# Mutating a helical minibinder against an Exportin-2-like protein

The target is an Exportin-2-like protein from Pancrustacea, possibly a single domain of it.

Target sequence: ATINLVGEHKDNPTALKVIYNSLVVSSENFLESVETNQNYPLLILTLVERADVDMTIRIAGAVAFKNYVKRNWPLVEDEPDKIHASDREAIKGLILHLMLTSPEAIQKQLSDATAIIGKSDFPDKWPSLITDMVAKFGTGDFHIINGVLHTAHSLFKRYRHEFKSQKLWTEIKFVLDNFAKPFTELFK

Starting binder, 66 residues: GFARRLEDGRQRPQEGDYGDDEDDLLDLLSQLLDLIEKFMKAFEKAKGMSPEERRRALEELRREIE

The two are predicted to dock like this:
């Protein structure tokens, strides 16, 4: 019964309670059994975001989310996509802000998840990430900017070791044009 | 400096993929990563810094970028 409700809404109170209880009892088997349902990752992130949820549970949710992304985000040849397309887009629309505004323990887990998503999708399937990161420079908040720079470092450092190709050069040019130039403007 | 190299690289012709472009791109990327690392290290040290010490650290980084 509870498995069916996970697929309905990211804000469904009954589905949230089921996920919450599973995190309290550390039931990885149950969480893995329902993770194929639409909205599952968004329900977890809702609990991670809520200040009225116990911090221990919020951190457990962040770990569960990062492990979910690690297991399921990369596409595997000859296997169906494990994450509903609307969930992929919703996660990409909220994860940067959530990561940057979360307490350190949660931020660490979400940063790992963001790096995994970025390795798979940036820039071709996630071009807005660089725009969203650059927009954070306007906050003038050094904690936010530092978080962005940690994210950017994780995203870009892989280029130094990737197989040389026109795709690689195109991606590096994209980063230099859209991230490096705004980064230098921060110090003017 | 780095900012000038970024600007100079964009002013070359579109056909300016002159064999050196690939090495230049990797070098510019490496410089970007080094500057990011310097900022993050300065921020970590700044947790114990006065506002004035923080400004000096950022000014040093600004000069390297320029």

The site is mostly helical and runs from target F142 to K188, mixing exposed aromatic and aliphatic side chains with histidines and charged residues. The binder has three helices, with helix 2 supplying most of the interface. All structures, and all judgments of how a mutation affects binding, are computed rather than measured. Each variant is made from the parent, the best design so far, and compared with it.

## 1. Positions 61 and 62

The mutations are L to F at position 61 and R to M at position 62, in helix 3, where both original residues touch target F187. Together they leave predicted affinity about unchanged, and the parent stays. Both replacements still meet F187, suggesting that this ring accepts several kinds of nonpolar surface.

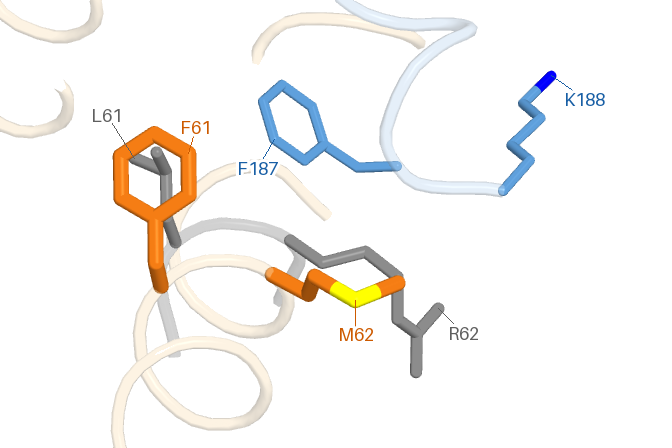
L to F at position 61 and R to M at position 62 near target F187 and K188, with old side chains gray, new ones orange and target residues blue. Only one of the repeated predictions is pictured each time, with dashes for its possible hydrogen bonds; some don't hold up in repeat predictions, and the text doesn't count them.

## 2. Position 22

E to H at position 22 replaces a helix 2 glutamate that rests against target W169 and hydrogen-bonds to it. The variant is predicted to bind much like the parent and is set aside. Histidine reproduces both interactions, so the negative charge appears dispensable in this parent.

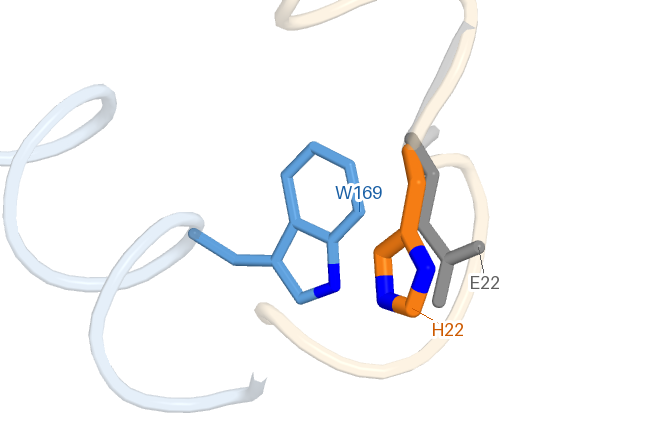
E to H at position 22, beside target W169.

## 3. Position 37

E to H at position 37 changes a helix 2 residue that touches and hydrogen-bonds to target H153. Afterward, the modelled binder holds on about as tightly as the parent, which stays. Binder H37 only grazes H153, suggesting that the lost bond contributes little overall.

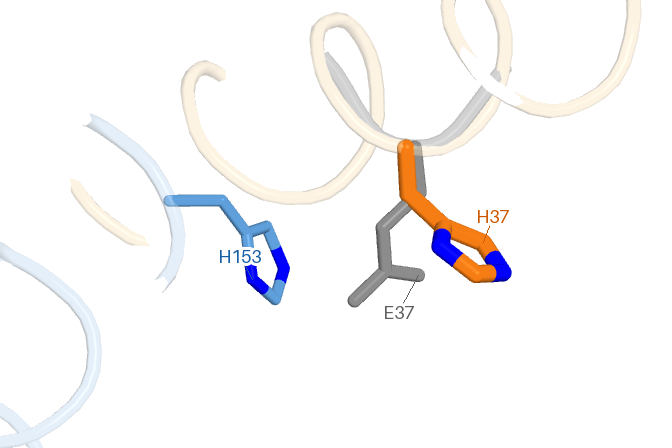
E to H at position 37, beside target H153.

## 4. Positions 33 and 66

This variant combines L to I at position 33 with E to L at position 66. In helix 2, L33 contacts target H153, F156, K157 and R160, while the terminal E66 scarcely reaches target K188. The pair raises predicted affinity, and the variant becomes the parent.

I33 keeps F156 and R160, and L66 lies against target T184, F187 and K188. Binder D34 gains a salt bridge to R160, and binder I65 reaches target F183. Leucine plausibly covers the nonpolar surface around F187 better than glutamate, but neither mutation is tested alone.

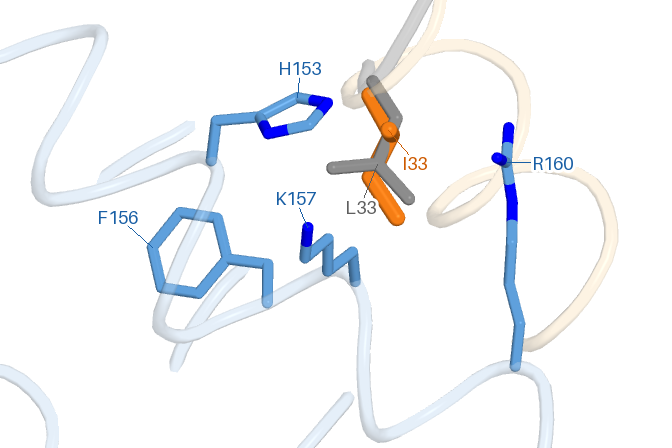
L to I at position 33, with target H153, F156, K157 and R160.

## 5. Positions 34 and 43

Helix 2 receives D to I at position 34 and F to W at position 43. D34 pairs with target R160, and F43 contacts target F142, H143 and N146. The mutations make little difference to computed binding and are not kept. W43 retains those neighbours, while I34 has no steady partner. Either the salt bridge matters little or tryptophan offsets its loss.

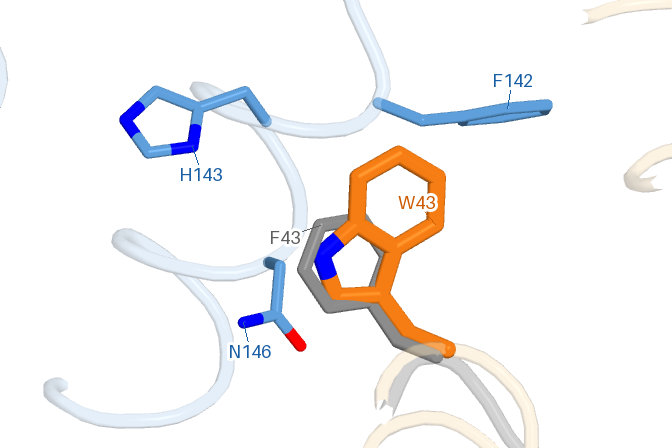
F to W at position 43, with target F142, H143 and N146.

## 6. Position 30

S to T at position 30 adds a methyl group to a helix 2 residue whose backbone hydrogen-bonds to target R160. The predicted hold is about as tight as before, so the parent stays. T30 only brushes R160, and binder D34 loses its salt bridge, suggesting that these polar links are individually modest.

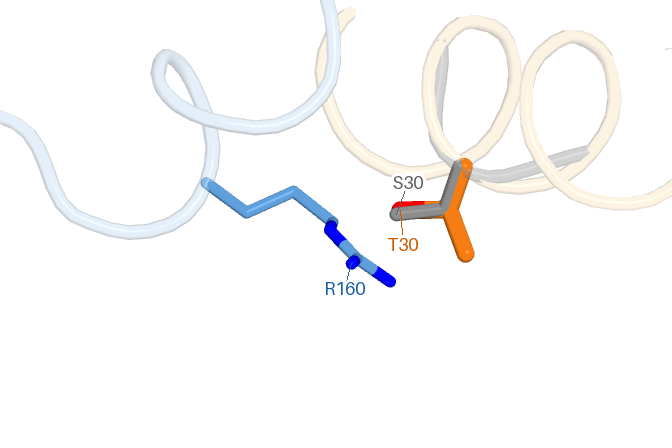
S to T at position 30, beside target R160.

## 7. Positions 43 and 62

The mutations are F to Y at position 43 and R to Q at position 62. F43 sits against target F142, H143 and N146, while R62 touches target F187 and hydrogen-bonds to its backbone. Predicted affinity is essentially unchanged, and neither mutation carries forward.

Both new residues preserve these contacts, and Y43 adds a hydrogen bond to H143. That bond may do little more than repay the cost of taking the hydroxyl out of water.

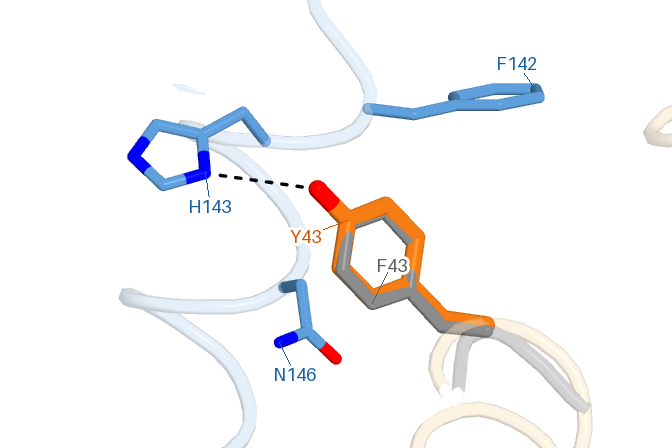
F to Y at position 43, with target F142, H143 and N146.

## 8. Positions 22 and 43

E to N at position 22 shortens the hydrogen-bond partner of target W169, and F to Q at position 43 removes the ring beside target F142, H143 and N146. The variant is expected to bind about as well as the parent, which stays.

N22 touches W169 without the bond, and Q43 keeps only F142. Binder E37 also loses its bond to target H153, while binder I33 reaches target K157. The contacts do not explain why these losses cost so little.

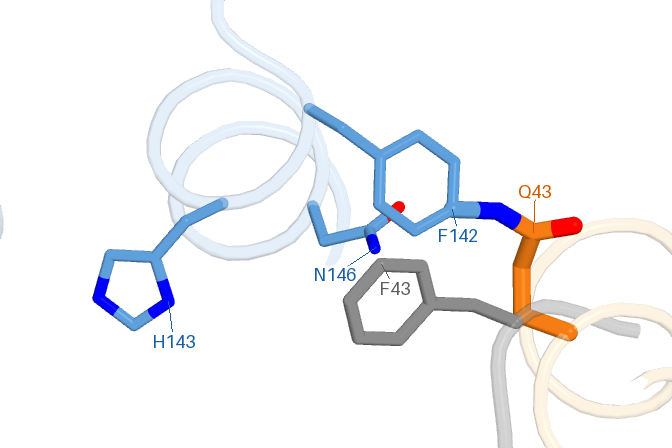
F to Q at position 43, with target F142, H143 and N146.

## 9. Positions 43 and 62

F to I at position 43 accompanies R to Q at position 62, again changing the ring near target F142 and the arginine against target F187. The modelled binder holds on about as tightly as the parent and is set aside. I43 contacts target F142 and N146, and Q62 keeps only the bond to the F187 backbone. Position 43 apparently need not be aromatic.

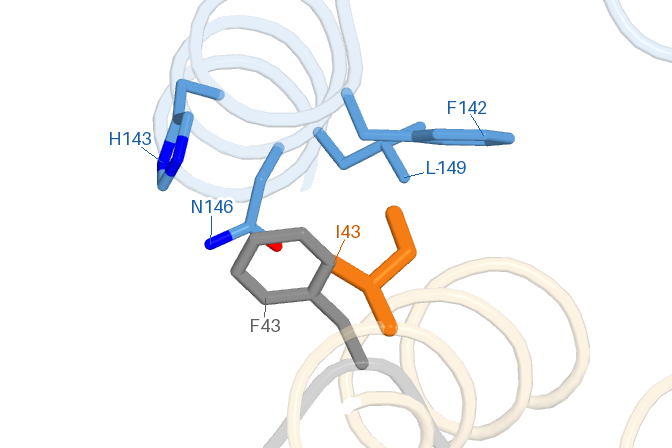
F to I at position 43, with target F142, H143, N146 and L149.

## 10. Positions 7 and 22

The mutations are E to L at position 7, where helix 1 just skims target K181, and E to H at position 22, the partner of target W169. They leave computed affinity about level, and the parent stays.

L7 leans on K181, and H22 preserves the W169 interactions. Helix 2 gains contacts, but binder F2 leaves target A180 and T184, and binder L6 leaves target L176. Gains and losses may cancel.

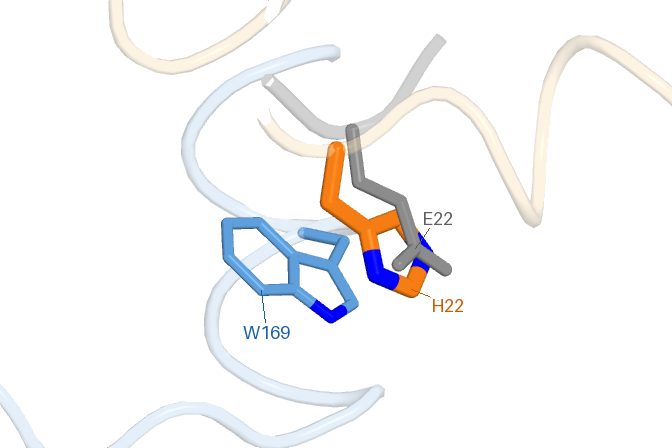
E to H at position 22, beside target W169.

## 11. Position 40

M to L at position 40 changes a helix 2 residue nestled among target L149, H150 and H153. This mutation is predicted to make the binder bind better, and it carries forward into the parent.

L40 has the same neighbours. Elsewhere, binder R10 gains hydrogen bonds to the backbone of target L176 and D177, and binder F39 reaches target F183, although binder L6 and L25 lose target L176 and W169, respectively. Leucine is less flexible than methionine and may fill this spot at a lower cost in conformational freedom.

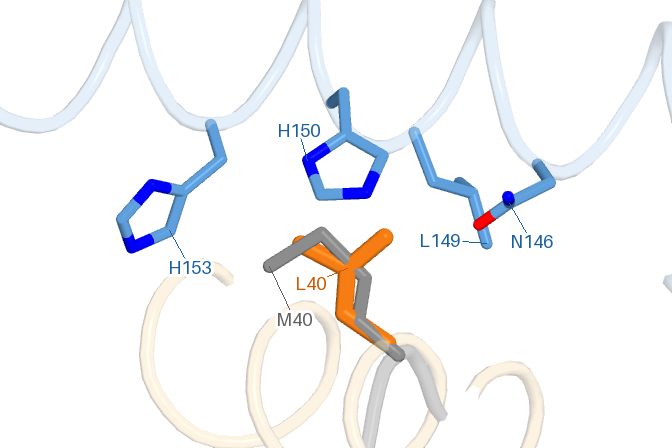
M to L at position 40, with target N146, L149, H150 and H153.

## 12. Positions 22 and 39

E to H at position 22 is paired with F to L at position 39, also in helix 2. In this parent, E22 touches target W169 without a hydrogen bond, and F39 lies against target F183 and F187. The variant is predicted to hold on more loosely than the parent and is dropped.

H22 bonds to W169, and L39 keeps both phenylalanines while adding target L149. Binder R10 loses its bonds to the target backbone. Losing aromatic packing could hurt, but this pair cannot assign the cost to position 39.

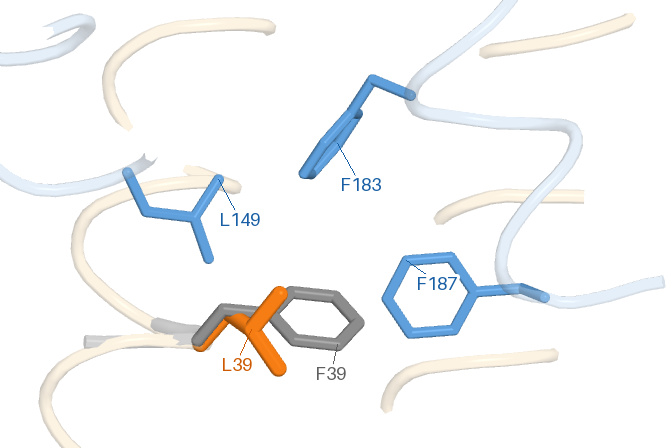
F to L at position 39, with target L149, F183 and F187.

## 13. Positions 3 and 34

A to T at position 3 enlarges a helix 1 residue touching target T184, and D to V at position 34 replaces a salt-bridge partner of target R160. Predicted affinity stays about the same, as does the choice of parent. T3 hardly reaches T184, V34 has no stable contact, and binder R10 loses its bonds to the target backbone. Neither those bonds nor the salt bridge appears essential.

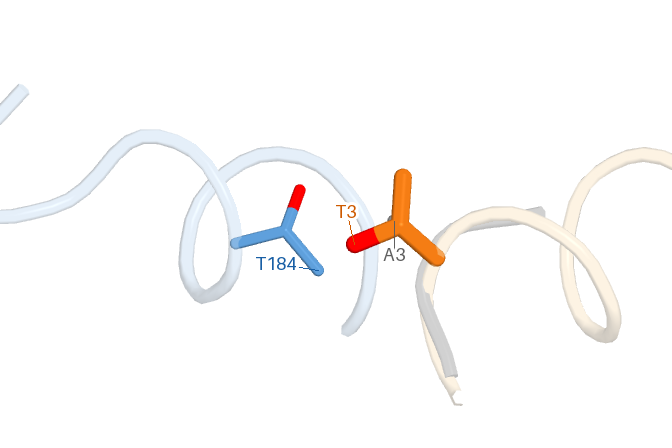
A to T at position 3, beside target T184.

## 14. Positions 22 and 25

The mutations are E to H at position 22 and L to I at position 25, where helix 2 touches target W169 and K173, respectively. They make computed binding worse and are not kept.

H22 bonds to W169, and I25 contacts target W169, I172, K173 and L176. Binder R10 loses its bonds to the target backbone, and binder L32 trades target F179 for A180. The extra local contacts may come with a poorer fit elsewhere, though the role of I25 is unresolved.

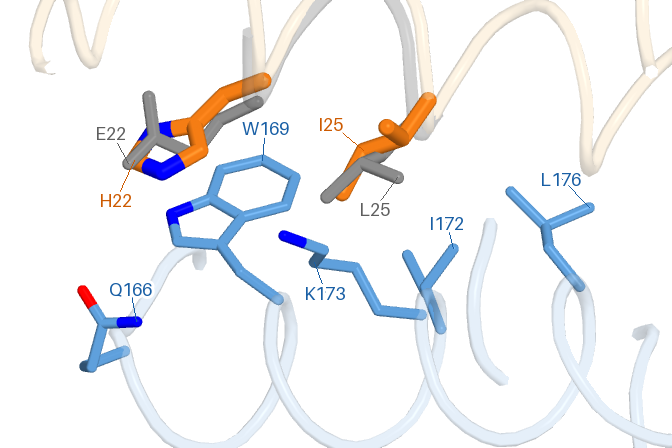
E to H at position 22 and L to I at position 25, with target Q166, W169, I172, K173 and L176.

## 15. Position 22

E to H at position 22 now comes alone, replacing the glutamate against target W169. The modelled binder holds on more loosely than the parent, which stays.

H22 gains a hydrogen bond to W169, while binder R10 loses its bonds to the target backbone and binder S30 loses a bond to target R160. Variant 13 tolerates the R10 loss, so that alone is an insufficient explanation. Histidine is tolerated in variants 2 and 10, suggesting that its cost depends on how the binder sits once L40 is present. It could also account for the declines in variants 12 and 14.

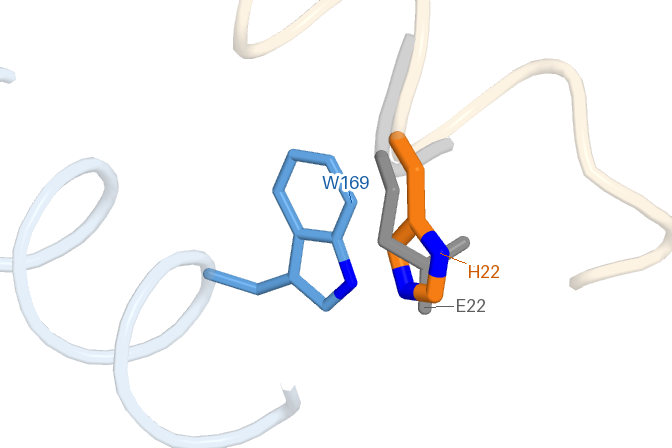
E to H at position 22, beside target W169.

## The resulting design

The best design is variant 11, carrying L to I at position 33, M to L at position 40 and E to L at position 66. It is predicted to bind far better than the start, with a confidently modelled interface.

Final sequence: GFARRLEDGRQRPQEGDYGDDEDDLLDLLSQLIDLIEKFLKAFEKAKGMSPEERRRALEELRREIL

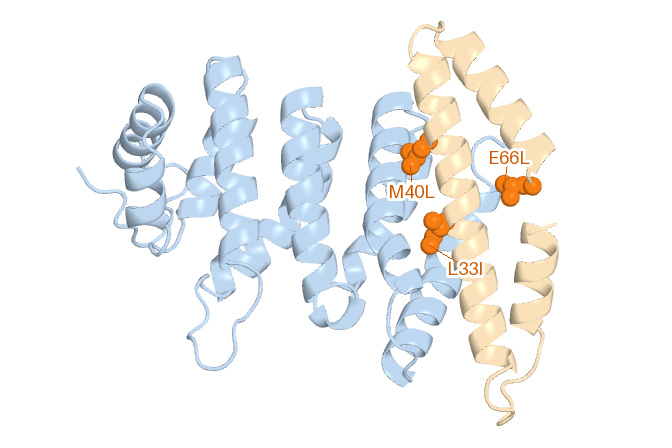
The whole final complex, with the target pale blue, the binder pale orange and side chains that differ from the start as orange spheres.

## What the predictions favor

The predictions favor a hydrophobic face on binder helix 2, where L29, L32, I33, I36, F39 and L40 cover target L149, H153, F156, Y159, F183 and F187. Leucine at position 40 is the only isolated gain. Isoleucine at 33 and leucine at 66 are favored as a pair, with L66 finally resting on target T184. Nonpolar binder F2, L6 and L58 flank this face, although they remain untested.

At the edges, binder R10 pairs with target D177, and binder D34 and E37 pair with target R160. Binder positions 34, 43 and 62 tolerate varied side chains in the combinations tried. With L40 present, the predictions favor keeping glutamate at position 22 and avoiding histidine there. They give no reason to replace binder L25 or F39, or to choose a mutation merely because it adds a hydrogen bond or touches more of the target.